Q: What are the two sequences?

A: The target is a DUF6471 domain-containing protein from Alphaproteobacteria, possibly a single domain of it: MPERTDWEEKAKGILRSEMARHSVTYAQLVEKLAKKGIEDNERNLRNKVSRGKFTAGFLLQCLSALGCTSLQLE

The starting binder is a nanobody, numbered sequentially along its chain: QVQLQESGGGLVQAGGSLRLSCAASERLSKILLIGWFRQAPGREREFLAQIFLSVNRTYYAESVKDRTTISRDNAKNTVYLEMNNLNADDTGIYFCAADSLDSDSDFLDFDYWGQGTQVTVSS

Co-folded model of the target and the binder:
């Protein structure tokens, strides 16, 4: 797989950390996104998160679906 | 693959303090989280503290949170556990464990474990 930059590692870590904090699996995140009209599936979601190269829009969609109202960057 | 090495264990007087090190084989930016555990003989492994390295978020077991601090040094790829006011119940083998950002696990199944360092508290 292509090597991620430090910023892409941080983006992946932020999303994975928020999933862990809310106890949300990839399958559950797919369901939460679907309720917001955002179509995905577990394999595609897992691949996008694993690569860390997702868009800022995708990140915001996921954080919103998780109920995240604030984000600590440091 | 993440390799972890604990150090800083040994004999400590009751009322004293410990400072353990967990050196990682990878940059901390490639690690999702590091946690500390301990195990006394004949007892179950006990969670103590963890740090999410991407967001610098820490969590502590309620039983030790008032005297325990987890911290990091990115330049040394090392996470530390400090614990004050030690007593005999703190005797055991202390482990650090990690979950890598390369892992696709859904939850905090610590995939990598150090070999442990013995801490013995004498009265």
């Amino acid at each position: 797989m292509p090597e991620r930059t430090d910023w892409e590692e941080k983006a992946k870590g932020i999303l994975r950390s928020e999933m862990a904090r809310h106890s949300v699996t990839y399958a559950q995140l797919v369901e939460k996104l679907a309720k917001k009209g955002i179509e995905d599936n577990e394999r595609n979601l897992r691949n996008k998160v694993s690569r860390g190269k997702f868009t800022a829009g995708f990140l915001l969609q996921c954080l919103s679906a998780l109920g995240c109202t604030s984000l600590q960057l440091e | 693959q993440v390799q972890l090495q604990e150090s800083g264990g040994g004999l400590v007087q009751a009322g004293g303090s410990l400072r353990l090190s967990c050196a990682a084989s990878e940059r901390l930016s490639k690690i999702l989280l590091i946690g500390w555990f301990r195990q006394a003989p004949g007892r179950e492994r006990e969670f103590l503290a963890q740090i999410f390295l991407s967001v610098n978020r820490t969590y502590y077991a309620e039983s030790v949170k008032d005297r325990t601090t987890i911290s990091r040094d990115n330049a040394k790829n090392t996470v530390y556990l400090e614990m004050n006011n030690l007593n005999a119940d703190d005797t055991g083998i202390y482990f650090c464990a990690a979950d890598s950002l390369d892992s696709d696990s859904d939850f905090l199944d610590f995939d990598y474990w150090g070999q442990g360092t013995q801490v013995t508290v004498s009265s």

Q: Where does it sit?

A: The site is mostly helical. The binder's CDR2 lies along the target's Lys10 to Arg21, CDR1 reaches Asp6, Glu9 and Arg16, and CDR3 stretches from Arg4 across Arg16 to Thr25, Tyr26 and Arg46. All structures and binding changes here come from calculation, not measurement.

Q: What do Ser103Trp and Ser105Glu do in the binder's CDR3?

A: Computed binding goes down. Both serines hydrogen-bond through their backbones to the target's Arg16, and the variant cannot be placed reliably. Larger side chains may crowd this stretch, though either substitution could be responsible.

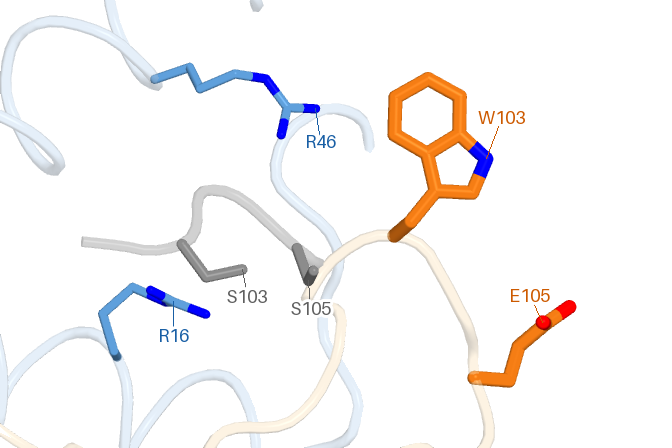
Ser103Trp and Ser105Glu laid onto the earlier pose near target Arg16 and Arg46, with old side chains gray, new ones orange and target residues blue. The close-ups each come from a single predicted structure, whose polar contacts are dashed; the text counts only contacts that most of the models share.

Q: And Ser105Leu alone?

A: The modelled interaction is about the same. Leucine keeps the backbone hydrogen bond to the target's Arg16, which needs no serine hydroxyl. The starting design remains the current lead.

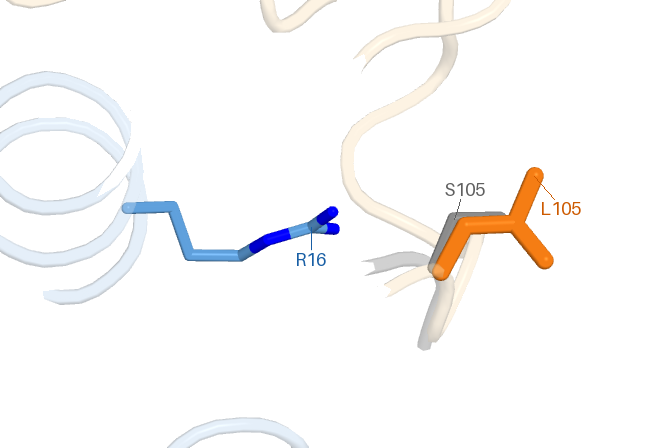
Ser105Leu beside target Arg16.

Q: What about Lys30Ser with Ile34Met, in CDR1?

A: The calculation favors this design, which becomes the current lead. Ser30 gives up the lysine's contact with the target's Glu9, and position 34 has no lasting contact either way. The pose shifts: binder Phe52 gains target Arg16, Val55 gains Lys10, and Ser54 trades Lys10 and Gly13 for a hydrogen bond to Glu9's backbone. Binder Arg27 loses its salt bridge to Asp6. The reseating of CDR2 may explain the gain, but neither substitution can be credited alone.

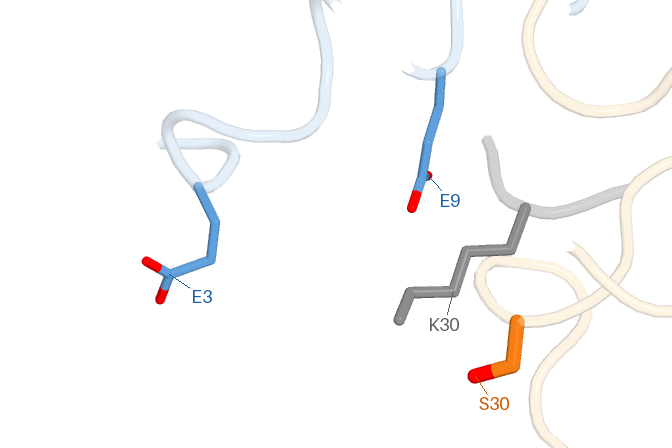
Lys30Ser with target Glu3 and Glu9.

Q: How do Arg57Ser in CDR2 and Ser105Thr fare?

A: The modelled interaction gets weaker. The binder's Arg57 forms a salt bridge with target Glu18 and hydrogen-bonds to Ser17 and the backbone of Gln72, whereas serine only grazes Arg21. The pose shifts, undoing CDR2's recent gains. Thr105 keeps its backbone bond, so losing the long, charged arginine is the likelier cause.

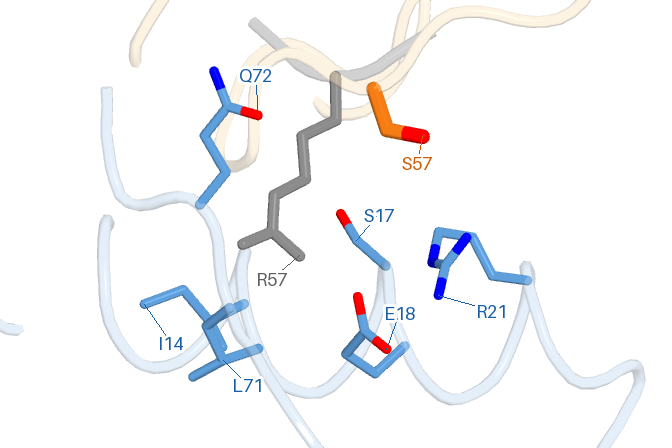
Arg57Ser with target Ile14, Ser17, Glu18, Arg21, Leu71 and Gln72.

Q: What happens with Asp99Asn in CDR3?

A: Computed binding goes up, making this the current lead. The binder's Asp99 forms a salt bridge with target Arg16, while the neutral asparagine has no persistent contact. Binder Ser103 also loses a backbone bond to Lys12. These losses do not explain the improvement.

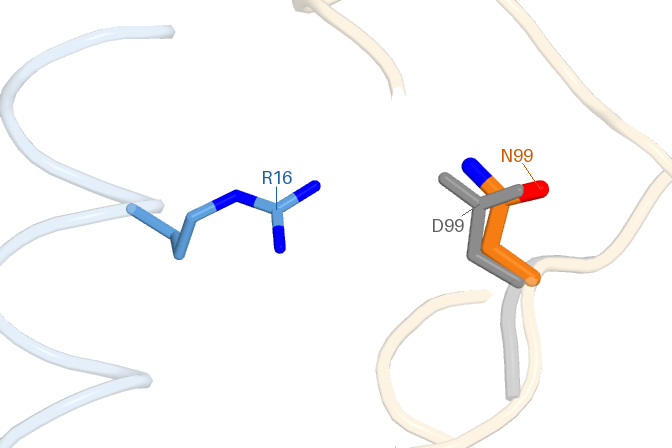
Asp99Asn near target Arg16.

Q: Suppose Asn99Asp restores that charge, together with Asp104Pro?

A: The calculation strongly disfavors the pair, and no dependable pose emerges. The binder's Asp104 rests against target Arg46 and hydrogen-bonds to it through the backbone. Earlier designs hold a pose with Asp99, so suspicion falls on proline, whose ring may distort the loop.

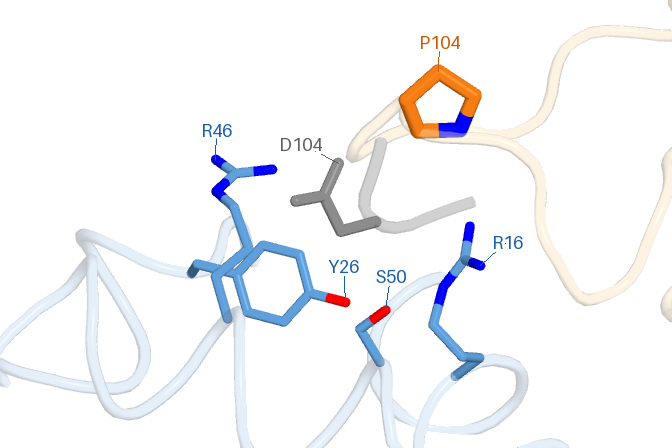
Asp104Pro with target Arg16, Tyr26, Arg46 and Ser50.

Q: What does Leu32Ile do in CDR1?

A: Computed binding goes down. Leucine only brushes the target's Lys12 and Arg16, while isoleucine sits more firmly against both, so the contacts do not account for the drop. Branching next to the backbone might suit this loop less well.

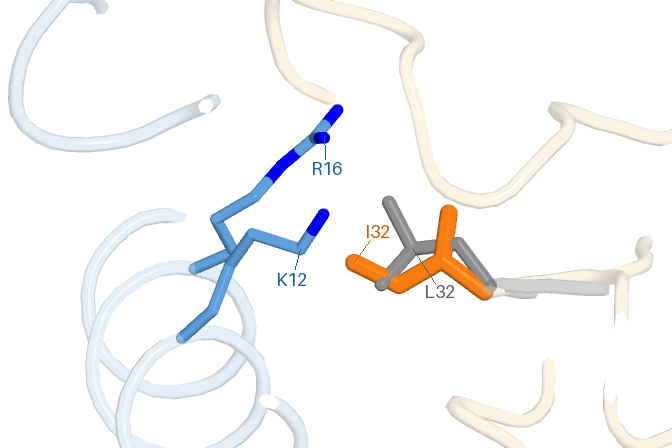
Leu32Ile beside target Lys12 and Arg16.

Q: And Ser103Tyr with Ser105Phe?

A: The modelled interaction gets much weaker. The serines' backbone bonds to target Arg16 give way to an uncertain placement. A pair of aromatic rings may be too bulky here, although their separate effects are unknown.

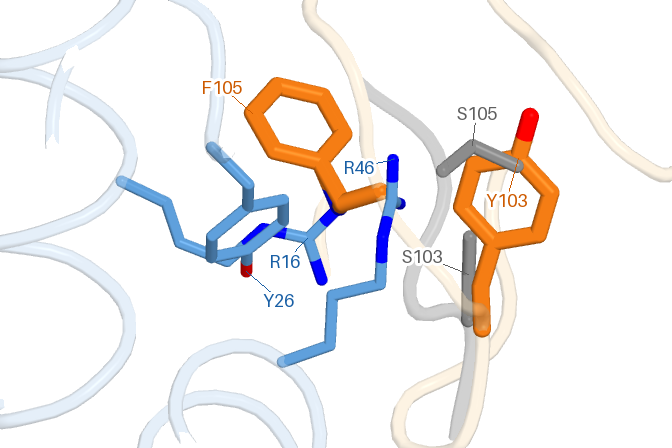
Ser103Tyr and Ser105Phe with target Arg16, Tyr26 and Arg46.

Q: What about Leu32Lys with Phe52Asp in CDR2?

A: Computed binding falls sharply, and the binder adopts a different pose. Its Phe52 covers the target's Arg16, Ser17 and Ala20, while aspartate offers only a salt bridge to Arg16. Lys32 loses leucine's light contacts. The new charge pair probably cannot replace a broad nonpolar surface, though lysine near the target's positive residues may also hurt.

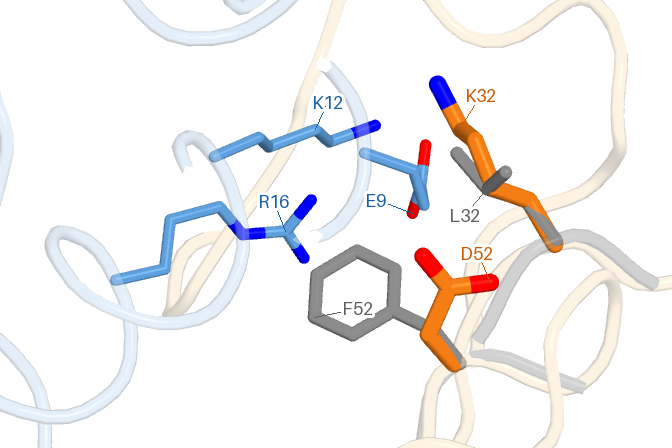
Phe52Asp and Leu32Lys with target Glu9, Lys12 and Arg16, the old binder laid onto the new pose.

Q: How does Arg57Asn with Leu101Phe in CDR3 compare?

A: It is heavily disfavored by the calculation. Asn57 keeps the hydrogen bond to target Ser17 but loses Ile14, Gln72 and the Glu18 salt bridge. Phe101 retains leucine's contact with Glu9 and backbone bond to Lys12, and also leans on Arg4 and Lys12. With contacts gained there and at binder Leu32 and Ser103, the missing arginine is again the main suspect.

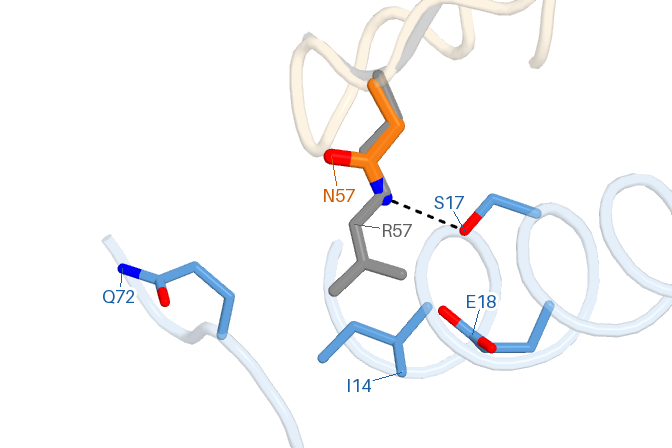
Arg57Asn with target Ile14, Ser17, Glu18 and Gln72.

Q: And Leu101Met alone?

A: Computed binding is essentially unchanged, and the current lead stays. Methionine, similarly sized and nonpolar, preserves the contact with target Glu9 and the backbone bond to Lys12. Binder Leu32 settles against Lys12 and Arg16 without evident benefit.

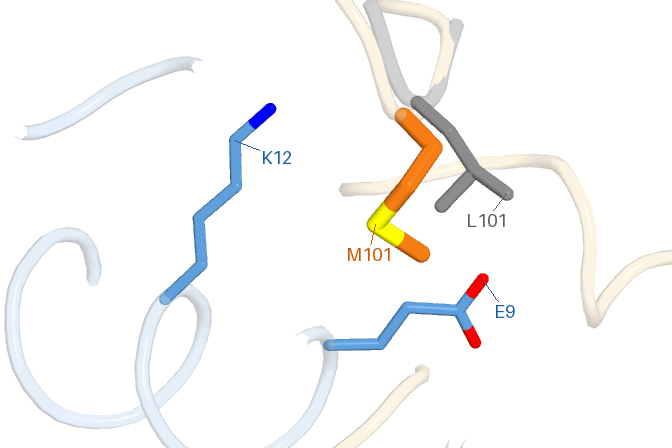
Leu101Met beside target Glu9 and Lys12.

Q: What comes of Leu33Asn in CDR1 with Ser100Asp in CDR3?

A: The modelled interaction gets stronger, and this design becomes the current lead. Neither position holds a target contact before or after. However, binder Leu32 now rests on target Arg16, and Leu101 gains a backbone bond to Arg4. The pair may adjust the loops, or the added negative charge may suit this arginine-rich surface.

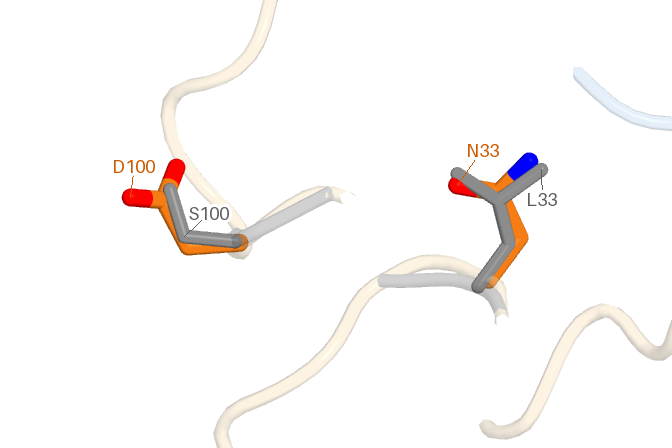
Leu33Asn and Ser100Asp, with no target residue close enough to be drawn.

Q: What does Asp106Gly do in CDR3?

A: Computed binding drops steeply. The binder's Asp106 lies against target Thr25 and Tyr26, hydrogen-bonds to Tyr26's backbone and forms a salt bridge with Arg46. Glycine merely grazes Ala20, and the pose shifts, costing CDR2 its contacts with Glu9, Lys10 and Arg16. The aspartate appears to anchor the loop, despite the like charge of target Glu42 nearby.

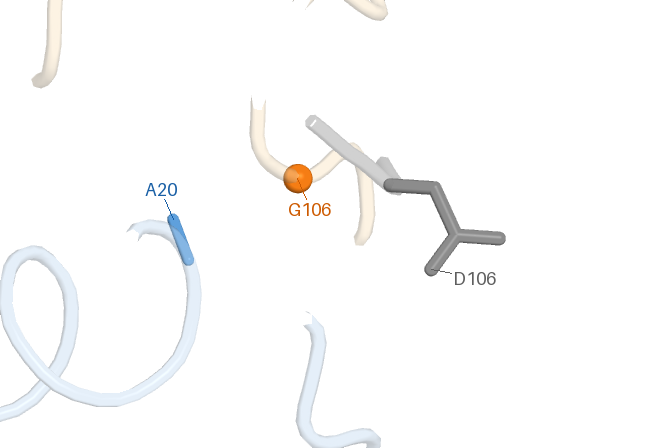
Asp106Gly with target Ala20, the old binder laid onto the new pose.

Q: What about Ser54Asn in CDR2 with Asp104Ile?

A: The calculation disfavors this design. Asn54 keeps the hydrogen bond to the backbone of target Glu9, while Ile104 keeps the Arg46 contacts and adds Ser50. The contacts offer no clear explanation, though removing a negative charge beside Arg46 could matter.

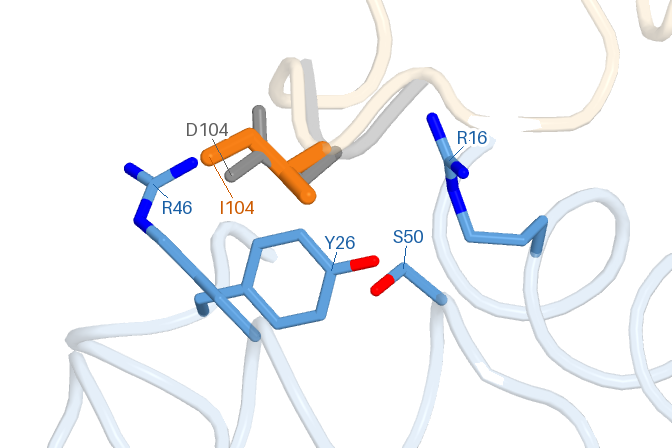
Asp104Ile with target Arg16, Tyr26, Arg46 and Ser50.

Q: And Phe52Leu with Ser103Tyr?

A: The modelled interaction becomes far weaker. Leu52 loses the target's Arg16 and only skims Ser17, Ala20 and Arg21. The pose shifts, pulling binder Ser54 off Glu9 and Val55 off Lys10 and Gly13. Tyr103 keeps its backbone bond to Arg16, so the lost phenylalanine ring looks important, although tyrosine's bulk may contribute.

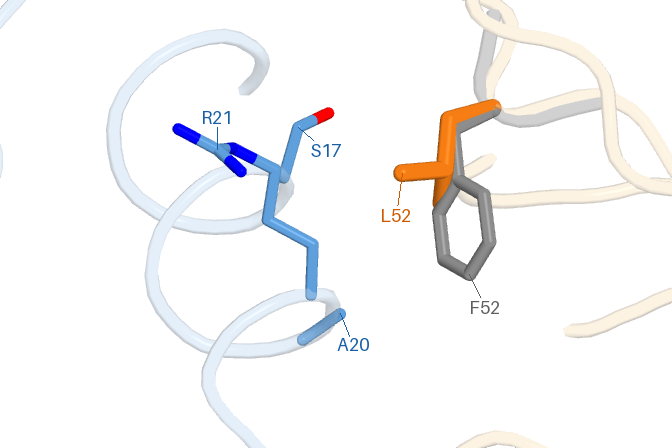
Phe52Leu with target Ser17, Ala20 and Arg21, the old binder laid onto the new pose.

Q: How do Phe52Gln and Leu101Tyr fare?

A: Computed binding goes down a long way, with no trustworthy placement. In the current lead, Phe52 covers the target's helix, and Leu101 touches Glu9 while its backbone bonds to Arg4 and Lys12. Polar glutamine may be a poor replacement for the ring, but tyrosine could also disrupt the fit.

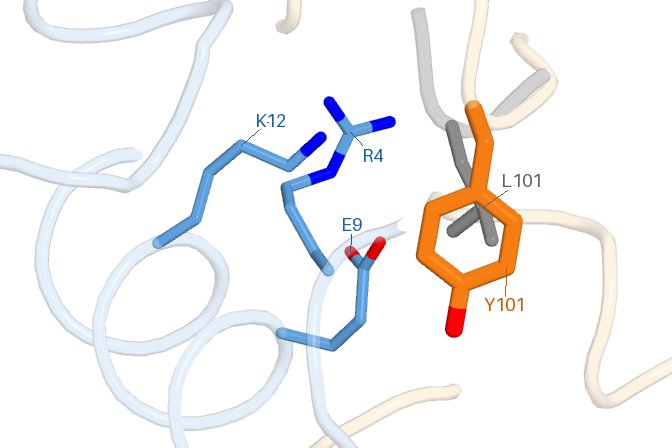
Leu101Tyr laid onto the earlier pose, with target Arg4, Glu9 and Lys12.

Q: What happens with Ser103Arg?

A: The calculation disfavors it strongly. The serine's backbone bonds to target Arg16, but with arginine the pose is unresolved. This substitution stands alone, so position 103 itself is sensitive, plausibly to bulk, to positive charge beside Arg16, or to both.

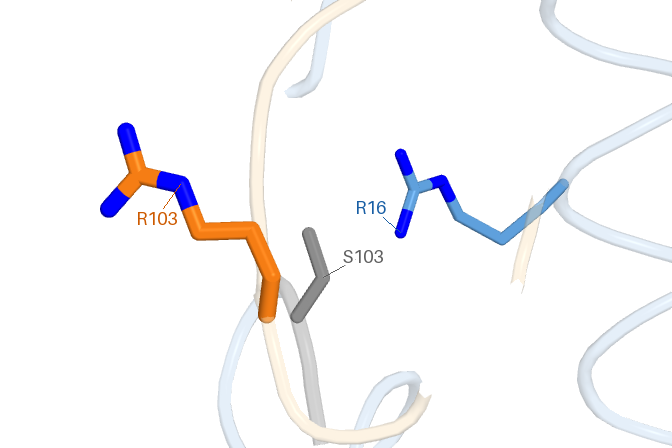
Ser103Arg near target Arg16.

Q: What about Val55Ile in CDR2 with Asp111Glu in CDR3?

A: The modelled interaction gets weaker. Isoleucine meets the same target residues as valine, Lys10, Gly13 and Ile14, and position 111 has no lasting contact in either form. The contacts leave the decline unexplained, though the extra carbon may fit poorly against the helix.

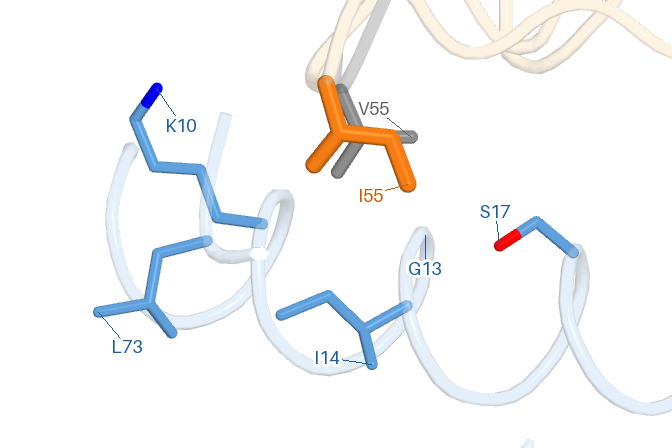
Val55Ile with target Lys10, Gly13, Ile14, Ser17 and Leu73.

Q: Which design comes out best overall?

A: The one carrying Lys30Ser, Leu33Asn, Ile34Met, Asp99Asn and Ser100Asp. Its computed binding is far above that of the start, and its interface is predicted with confidence, although none of the new side chains holds a lasting target contact. Its sequence is: QVQLQESGGGLVQAGGSLRLSCAASERLSSILNMGWFRQAPGREREFLAQIFLSVNRTYYAESVKDRTTISRDNAKNTVYLEMNNLNADDTGIYFCAANDLDSDSDFLDFDYWGQGTQVTVSS

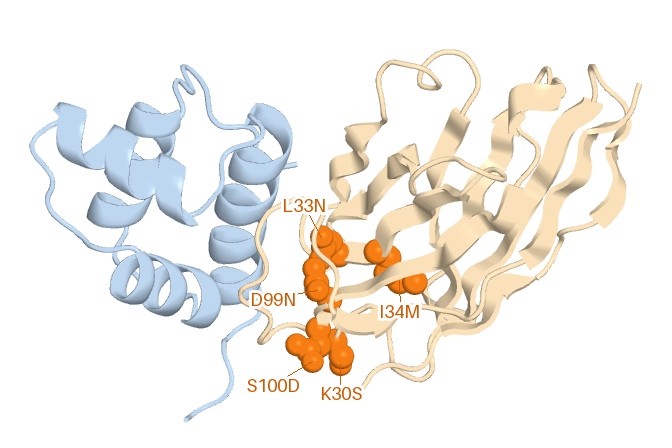
The whole final complex, with the target pale blue, the binder pale orange and side chains that differ from the start as orange spheres.

Q: So what does this target want from a binder?

A: In CDR2, the predictions favor aromatic Phe52 over the target's Arg16, Ser17 and Ala20, compact Val55 against Gly13 and Ile14, and long, positive Arg57 reaching Glu18. Binder Ser54 and Tyr59 add hydrogen bonds to that helix. These side-chain preferences are inferred from paired substitutions.

In CDR3, the clearest preferences are Asp106 by the target's Tyr26 and Arg46, and small Ser103 by Arg16. The backbone from 103 to 105 bonds to Arg16 and Arg46, flanked by binder Asp102 pairing with Arg4 and Phe107 covering Ala20 and Ser23 to Thr25. Position 101 accepts leucine or methionine, 105 accepts serine or leucine, and CDR1's position 32 prefers leucine to isoleucine.

The predictions argue against replacing Phe52, shortening Arg57, removing Asp106's side chain, enlarging Ser103 and, probably, putting proline at 104. Extra contacts alone do not ensure better computed binding: here the gains come from substitutions bordering the interface that leave its central side chains in place.